Mutations in a 75-residue minibinder against a gamma-glutamylcyclotransferase family protein

The target is a gamma-glutamylcyclotransferase family protein from Photobacterium, shown here as a sequence that may be one domain of it.

Target sequence: MELVFVYGTLRRGESNHALLQHAKCLGEAVVSSGYVLHDLGPYPGVIVDKHSQAPLHGEVYQVDSETFAALDRLEEYPTGYDRELVVTPYGAAWLYVYLHSVTHAPVISNGDWCRR

Starting binder sequence: SIFEEFLDRLAREPADPDEMFQRVPEFGRENASRFTNSQLRKLIRAAASFLENPTIEDPEELRRAFAATLREALQ

The two are predicted to dock like this:
């Protein structure tokens, strides 16, 4: 079992949430720094930025290996997104980081895909 | 097809690189039910990569190359 922090289309009410339909939601969380959320249209991307003070809003799920593999397929790990661990109130959770250019992708300044 | 019509518009209609990019996520949002997630991600990734450091100075040539790149991304 692993923890995943989801900030985009996997969140409750979003288009890909069904991949988490059998996963236990541990709750909402905010990652307080180190990331910038960009709007890529049908989905977001998070870029690592160690100078960022912007919040990143998400939800933490406990996933089994089958669910984790399905998430990796959705995110096209490791070529579309990479993943890294972040500290959350529920423990260390995997966060998908976007690997392609966001030069022209608007920032979601409040860090919350669901309230963009 | 709707995709080829979109590519024709990209090649013909004047736009700066920010506008060129934004048309792709907008197309993806408007047509999300017609494409797989993998197709949409490939399309957006190709658009972002092409526009990151463009080397083509002529605006019309840039737009045509952009459309060609997107066509190749989904083949």
């Amino acid at each position: 079992m692993e923890l995943v922090f989801v900030y985009g289309t996997l969140r409750r009410g979003e288009s890909n949430h069904a991949l988490l339909q059998h996963a236990k939601c541990l709750g909402e969380a905010v990652v307080s720094s180190g990331y910038v959320l960009h709007d890529l249209g049908p989905y977001p991307g998070v870029i690592v930025d160690k100078h960022s003070q912007a919040p990143l809003h998400g939800e933490v799920y406990q996933v089994d290996s089958e669910t984790f593999a399905a998430l990796d397929r959705l995110e096209e790990y490791p070529t579309g997104y990479d993943r890294e661990l972040v500290v959350t109130p529920y423990g260390a959770a995997w966060l998908y980081v976007y690997l392609h250019s966001v030069t022209h992708a608007p920032v979601i300044s409040n860090g919350d895909w669901c309230r963009r | 097809s709707i995709f080829e019509e979109f590519l024709d518009r990209l090649a013909r209609e004047p736009a700066d690189p920010d506008e060129m990019f934004q048309r792709v996520p907008e197309f993806g949002r408007e047509n999300a039910s017609r494409f797989t997630n993998s197709q949409l991600r490939k399309l957006i990734r190709a658009a972002a990569s092409f526009l990151e450091n463009p080397t083509i100075e002529d605006p019309e040539e840039l737009r045509r190359a952009f459309a060609a790149t997107l066509r190749e991304a989904l083949q």

Every structure and every binding effect described here came from computation; none was measured at the bench.

1. The first candidate carried R41N on helix 3 of the binder. The effect of R41N on binding, judged against the parent (the best design so far, here the starting binder), was predicted to be a reduction. In the parent, the binder's R41 packed against the target's loop residue Y43 and formed a salt bridge with E75, on a target helix. The model of the N41 complex was too uncertain for its contacts to be read. Asparagine is shorter than arginine and has no charge, so the loss of the pairing with acidic E75 probably mattered. The parent stayed as it was.

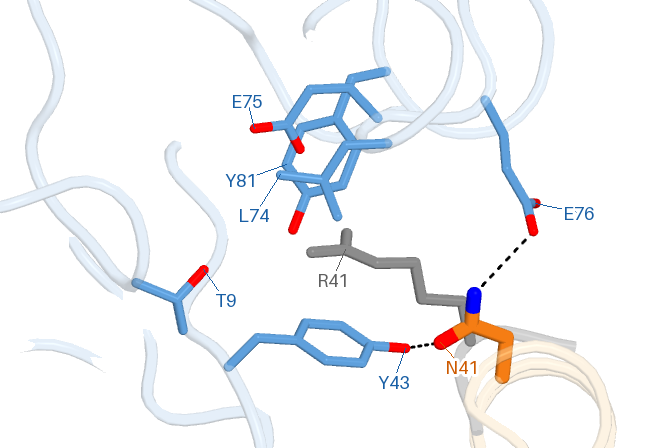
Close-up of R41N, with target residues T9, Y43, L74, E75, E76 and Y81 in blue, the old side chain in gray and the new one in orange. Throughout, dashed lines are the polar contacts of just the one model drawn; the text goes by what most predictions agree on, which may be fewer bonds.

2. The second candidate changed the same binder position to glutamine, R41Q. Introduced into this binder, R41Q was a predicted setback for binding. The parent was still the starting design, with R41 packed on the target's Y43 and paired with its E75. Again the model gave no arrangement reliable enough to show what the new side chain touched. Glutamine is longer than asparagine but equally uncharged, which suggests that extra length did not make up for the missing positive charge. The starting design remained the parent.

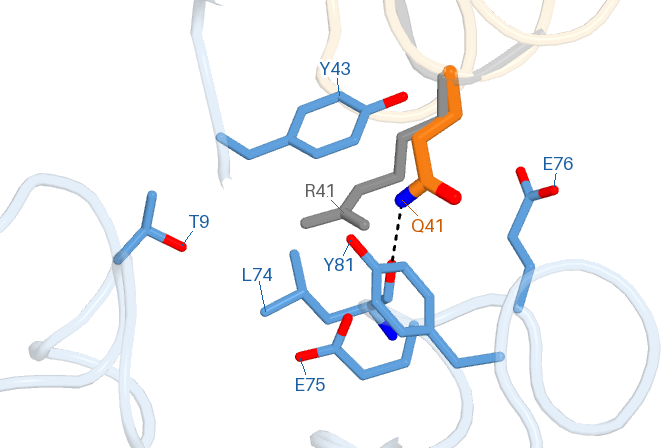
Close-up of R41Q, with target residues T9, Y43, L74, E75, E76 and Y81.

3. Next came I44L, about one helical turn further along helix 3. It was I44L whose consequences for binding were computed here: binding was predicted to worsen. In the parent, the binder's I44 packed against three target loop residues, L40, P42 and Y43, forming a greasy patch. No trustworthy placement emerged for L44, so its contacts cannot be compared. Leucine is as hydrophobic as isoleucine and has the same number of atoms, but it branches at a different point. The likely inference is that shape matters here as well as greasiness. The mutation was not carried forward.

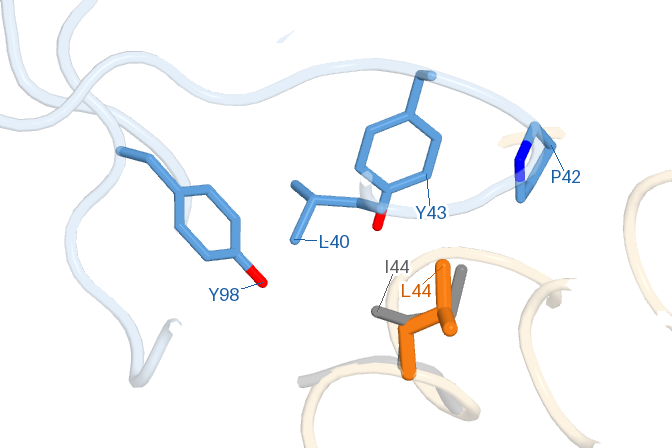
Close-up of I44L, with target residues L40, P42, Y43 and Y98.

4. The same position was then given a large aromatic side chain, I44Y. The I44Y variant was predicted to bind the target less avidly than the parent. The isoleucine being replaced was the one packed on the target's L40, P42 and Y43. With tyrosine in its place, the modelled complex was once more too poorly defined to interpret. Tyrosine is much bulkier than isoleucine and carries a polar hydroxyl, so it may simply have been too large for a space that isoleucine filled. The parent was unchanged.

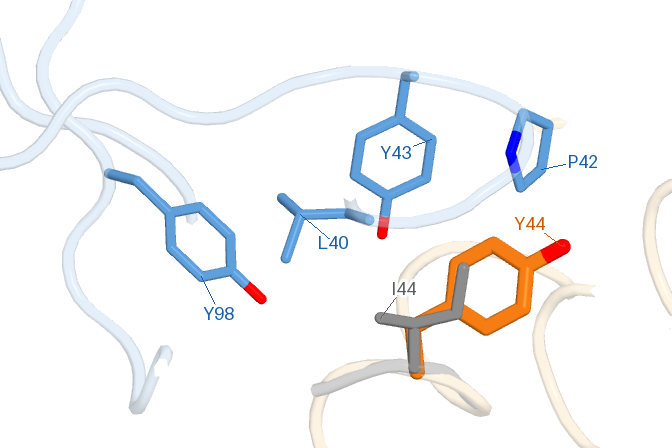
Close-up of I44Y, with target residues L40, P42, Y43 and Y98.

5. This candidate moved to helix 2 with G28F. If one had to sum up G28F in a word, it would be neutral, as far as the prediction goes. The binder's G28 had only grazed the target's P42, and F28 settled into no lasting contact with the target at all. Elsewhere, the binder's P25 lost its packing on the target's L40, R29 its packing on G41, and N37 its hydrogen bond to N16. From those losses alone one would have expected a predicted drop in binding, so the contacts do not explain the level result. The starting design was kept.

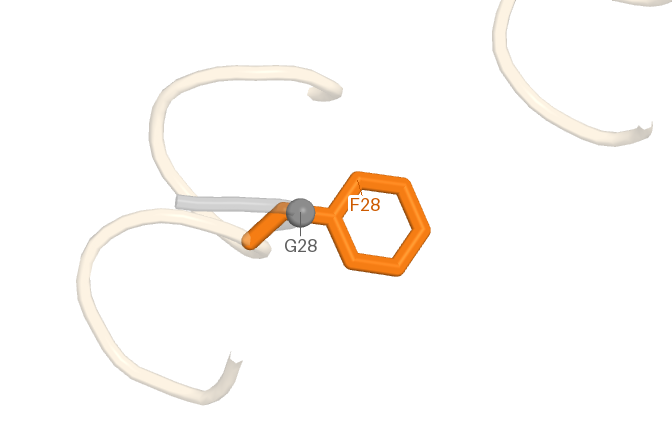
Close-up of G28F, with no target residue close enough to be drawn.

6. Position 41 was revisited with R41W. With R41W applied to the binder, binding was expected to go down. The parent's R41 still supplied the packing on the target's Y43 and the salt bridge with E75. The tryptophan version gave no dependable picture of the interface. Tryptophan offers a broad aromatic surface that could in principle suit a tyrosine, but it has no positive charge to offer a glutamate. The result fits the idea that charge is the important feature here. The parent stayed in place.

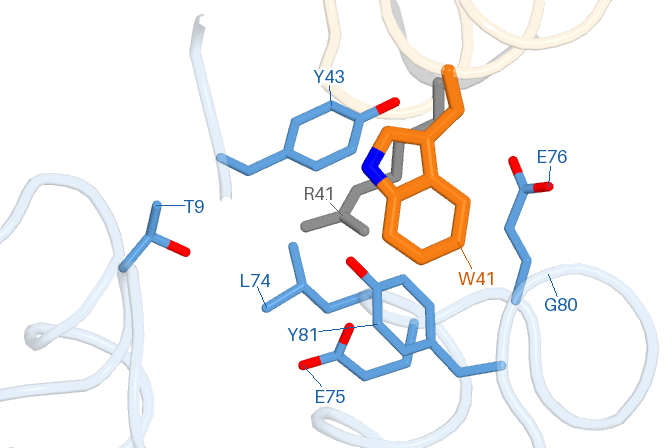
Close-up of R41W, with target residues T9, Y43, L74, E75, E76, G80 and Y81.

7. The next mutation was I44T, again on helix 3. The effect of I44T on binding, judged against the parent, was predicted to be a reduction. The binder's I44 had been packed on the target's L40, P42 and Y43, and the model could not place T44 with any assurance. Threonine branches close to the backbone, as isoleucine does, but it is smaller and more polar. A likely reading is that it offered too little hydrophobic surface to this patch. The starting design remained the parent.

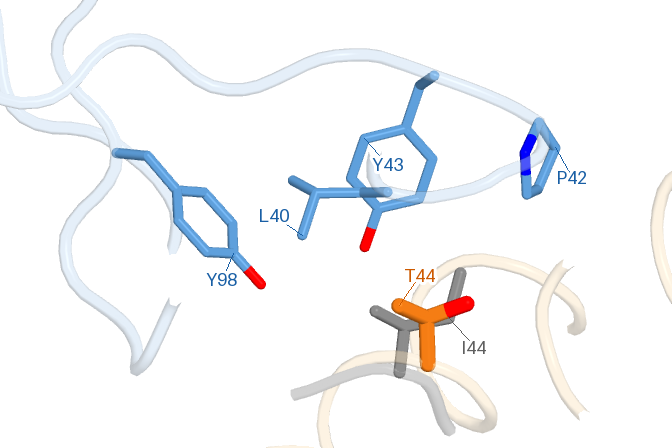
Close-up of I44T, with target residues L40, P42, Y43 and Y98.

8. This candidate carried D18R, on helix 2. Introduced into this binder, D18R was predicted to be a neutral change for binding. The parent's D18 formed a hydrogen bond with H104, in a target loop. R18 lost that bond and made only slight contact with the same histidine. Since the acid was swapped for a base at no predicted cost, the original hydrogen bond probably contributed little. With no gain to carry forward, the parent was retained.

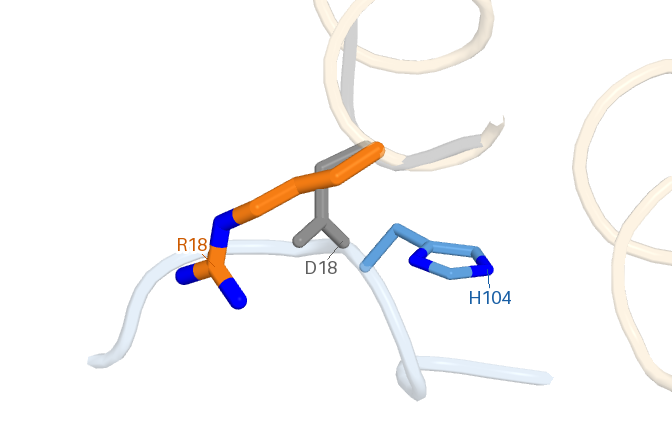
Close-up of D18R, with target residue H104.

9. Q22H followed, one turn further along helix 2. It was Q22H whose consequences for binding were computed here: binding was predicted to hold. In the parent, the side chain of the binder's Q22 hydrogen-bonded to the backbone of the target's H104 and packed on P106. H22 kept no stable contact with the target. The loss of both interactions without a predicted penalty suggests that neither was essential in this design. The parent was not replaced.

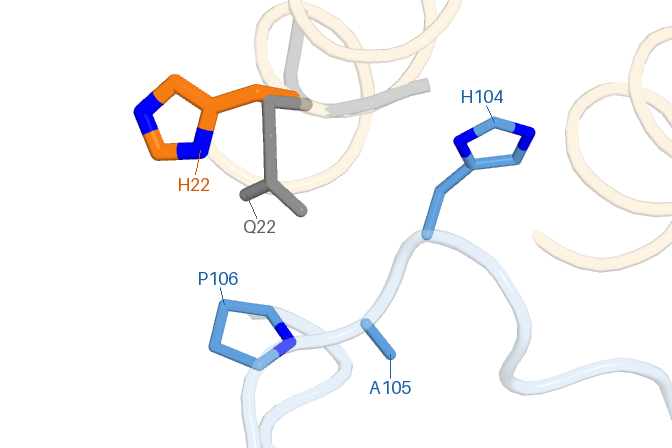
Close-up of Q22H, with target residues H104, A105 and P106.

10. Further along helix 2, the next candidate tested R29Y. The R29Y variant was predicted to bind the target less avidly than the parent. The binder's R29 had formed a salt bridge with D39, on a target strand, and packed on the nearby loop residue G41. The model for Y29 was too unsure to reveal any replacement contacts. Tyrosine is uncharged at ordinary pH, so it could not have kept the salt bridge with the aspartate, and that is the most likely reason for the predicted drop. The mutation was set aside.

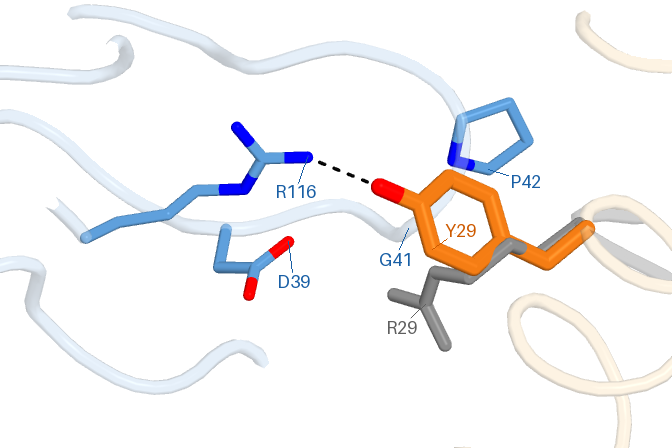
Close-up of R29Y, with target residues D39, G41, P42 and R116.

11. The same arginine was then replaced by a small polar residue, R29T. If one had to sum up R29T in a word, it would be worse, by prediction. Here too the starting point was a salt bridge from the binder's R29 to the target's D39, along with packing on G41, and here too the variant's own interface could not be modelled reliably. Threonine is both uncharged and much shorter than arginine, so it probably could neither pair with D39 nor reach as far. The parent was still the starting design.

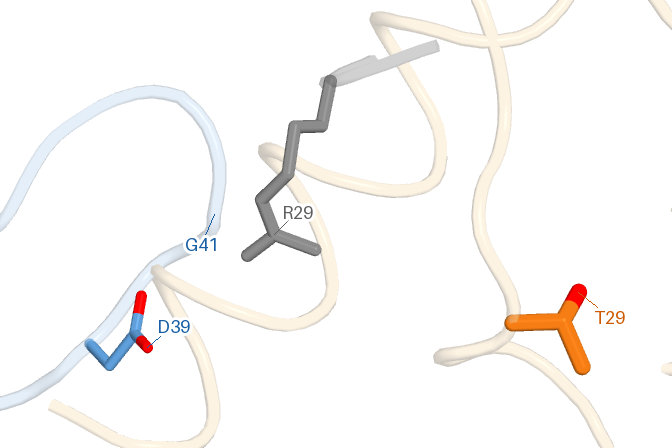
Close-up of R29T, with the variant laid onto the earlier design's pose and target residues D39 and G41 drawn.

12. This candidate carried F21Y on helix 2. With F21Y applied to the binder, binding was expected to go up. The parent's F21 packed on the target's H104 and A105; Y21 kept its packing on H104 but lost A105. On helix 3, the binder's I44 lost its packing on the target's L40 and P42, and A48 lost its packing on S101. Tyrosine preserves the aromatic ring and adds a hydroxyl, but no new contact accounts for the predicted gain, so its cause remains open. F21Y was carried forward, and the design containing it became the parent.

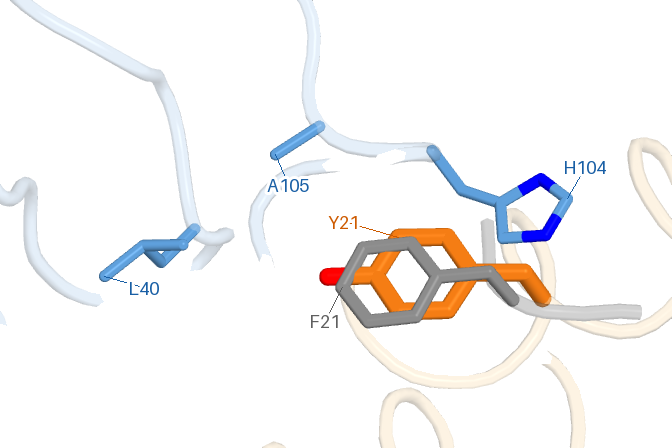
Close-up of F21Y, with target residues L40, H104 and A105.

13. On the new parent, the next mutation was A48L, on helix 3. The effect of A48L on binding, judged against the parent, was predicted to be a large reduction. The binder's A48 had only brushed the target's S101, and L48 touched L40, Y98 and S101 just as lightly. Some contacts appeared: the side chain of Y21 hydrogen-bonded to the backbone of the target's L40, P25 packed on G41, and I44 packed on P42. One was lost, the hydrogen bond from the binder's E52 to S101. This tally does not explain so large a predicted drop, though the bulk of leucine may have been hard to accommodate. The F21Y design stayed the parent.

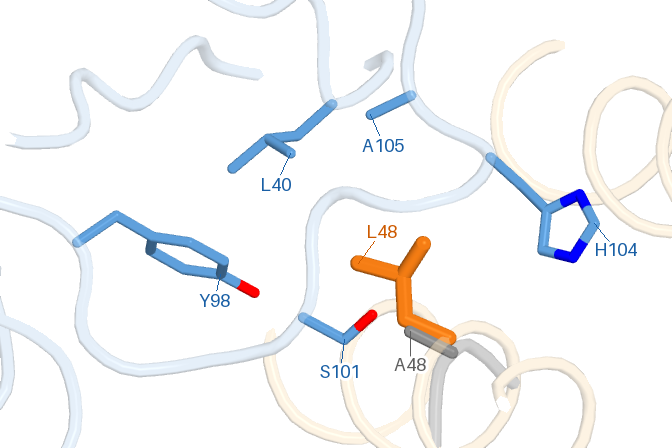
Close-up of A48L, with target residues L40, Y98, S101, H104 and A105.

14. Position 18 came up again, this time with D18H. Introduced into this binder, D18H was a predicted improvement for binding. The parent's D18 hydrogen-bonded to the target's H104. H18 kept a hydrogen bond to that residue and also packed against it, while the binder's A48 regained its packing on S101. Histidine can form hydrogen bonds and also has a flat aromatic ring, so the added packing on another histidine is a plausible source of the predicted gain. D18H was carried forward, and the parent now held F21Y and D18H.

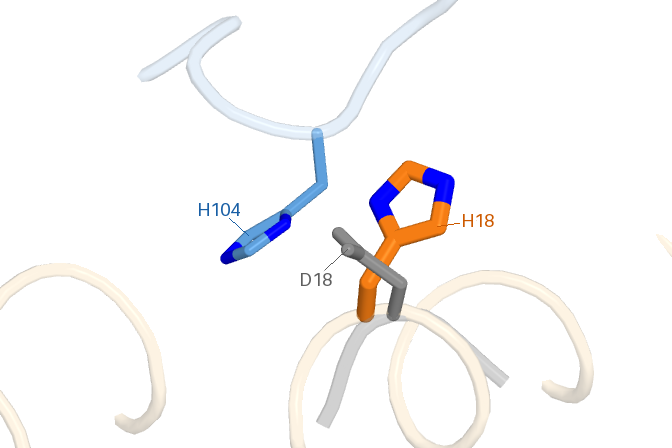
Close-up of D18H, with target residue H104.

15. The next candidate carried L40V, on helix 3 of the binder. It was L40V whose consequences for binding were computed here: binding was predicted to worsen greatly. The binder's L40 packed on the target's P42, and V40 still did. The losses fell at a nearby residue, the binder's N37, which gave up both its hydrogen bond to the target's N16 and its packing on L74. Valine is shorter than leucine, and this may have disturbed how helix 3 sat on the target. The parent did not change.

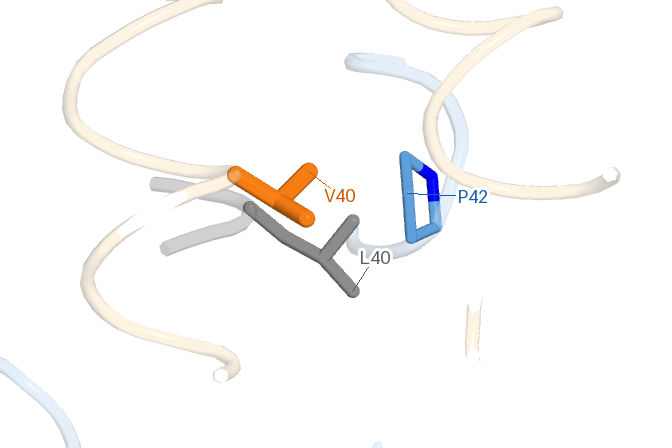
Close-up of L40V, with target residue P42.

16. Position 29 was tried once more, with R29H. The R29H variant was predicted to bind the target far less avidly than the parent. The binder's R29 had bridged to the target's D39 and packed on G41. H29 still packed on G41, and its side chain gained a hydrogen bond to that residue's backbone, but the salt bridge was gone. The binder's A48 also lost its packing on S101. Contact with G41 was evidently not enough, and the missing charge pairing with D39 is the likeliest cause. The parent was kept.

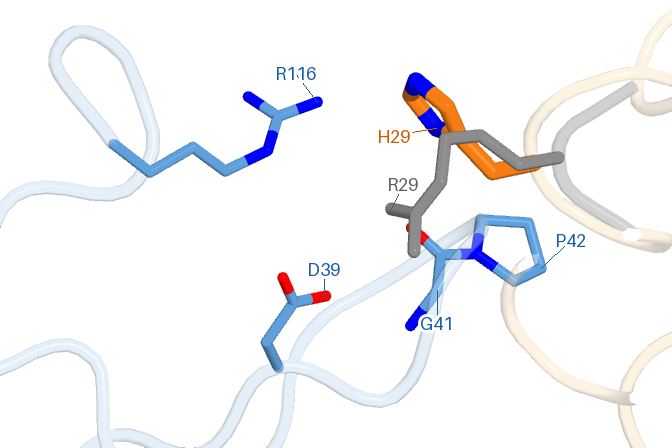
Close-up of R29H, with target residues D39, G41, P42 and R116.

17. This candidate carried P25R, on helix 2, one turn before R29. If one had to sum up P25R in a word, it would be better, and by a large predicted margin. The parent's P25 only skimmed the target's L40, G41 and P42. R25 packed on D39, L40, G41 and P106 and formed a salt bridge with D39. The binder's Y21 also gained packing on A105, and I44 on P42, while S38 lost its hydrogen bond to E76 and A48 its packing on S101. A long, positively charged side chain beside an aspartate is the probable reason for the predicted gain. P25R was carried forward, joining F21Y and D18H in the parent.

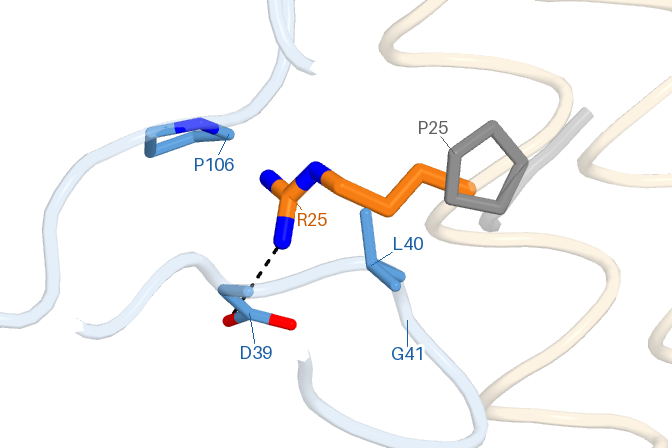
Close-up of P25R, with target residues D39, L40, G41 and P106.

18. On that parent, the binder's L40 was changed again, to give L40Q. With L40Q applied to the binder, binding was expected to stay flat. The parent's L40 packed on the target's P42. Q40 packed on P42 and also on Y43, and the binder's I44 gained packing on the target's own L40. Glutamine is polar but about as long as leucine, so length may count for more than greasiness at this position. The parent was left unchanged.

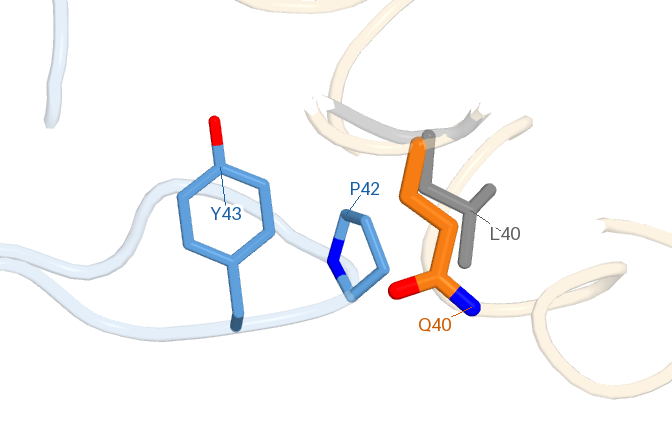
Close-up of L40Q, with target residues P42 and Y43.

19. Another candidate returned to helix 3 with R41K. The effect of R41K on binding, judged against the parent, was predicted to be neutral. The parent's R41 packed on the target's Y43, formed a salt bridge with E75 and hydrogen-bonded through its side chain to the backbone of L74. K41 kept all three. The only contact lost was the hydrogen bond from the binder's R45 to H100. Lysine shares arginine's positive charge, which probably explains why the swap was tolerated. The parent stayed as it was.

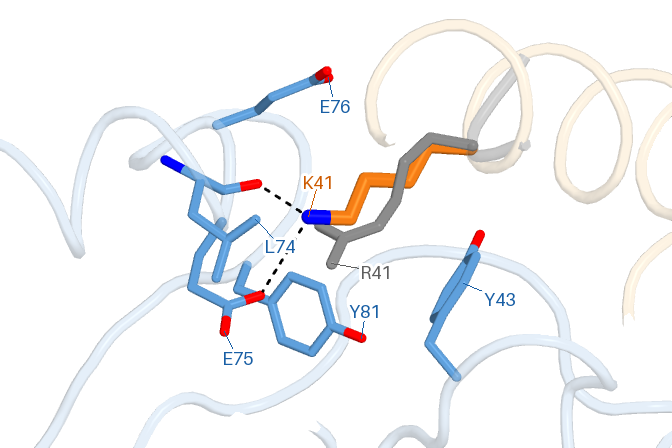
Close-up of R41K, with target residues Y43, L74, E75, E76 and Y81.

The best design overall was therefore the starting binder with D18H, F21Y and P25R, predicted to bind far better than the start.

Final binder sequence: SIFEEFLDRLAREPADPHEMYQRVREFGRENASRFTNSQLRKLIRAAASFLENPTIEDPEELRRAFAATLREALQ

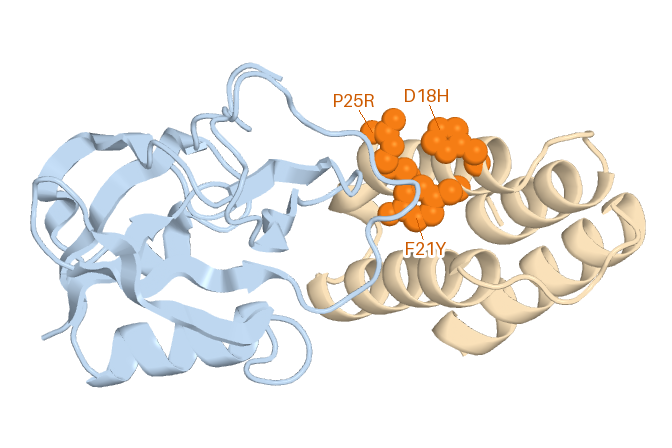
The whole final complex, with the target in pale blue, the binder in pale orange and the side chains that differ from the start as orange spheres.

What this target wants from a binder, as far as these predictions go, is two helices that combine positive charge with a snug hydrophobic contact. On helix 3, position 41 favors a positive side chain facing the target's E75: lysine was predicted to match arginine, whereas asparagine, glutamine and tryptophan all fell short. Position 44 favors isoleucine against the target's P42 and Y43, since leucine, tyrosine and threonine were each predicted to be worse.

On helix 2, the target's D39 calls for positive charge. Arginine at position 25 brought the largest predicted gain, and replacing R29 with tyrosine, threonine or histidine was predicted to be costly each time. Those R29 tests came before P25R, however. In the final model R25 holds the salt bridge with D39 while R29 only packs on G41, so how much R29 still matters is uncertain.

Around the target's H104, aromatic side chains are favored: histidine at position 18 and tyrosine at position 21, although the contacts do not show why tyrosine was predicted to surpass phenylalanine. Positions 22 and 28 each tolerated the one change tried there.

The predictions advise against enlarging the alanine at position 48 to leucine, or shortening the leucine at position 40 to valine. Glutamine was acceptable at position 40, but it was tested in a later parent, so the comparison is not a strict one. Above all, they favor keeping the charges that face D39 and E75 and the close fit of I44.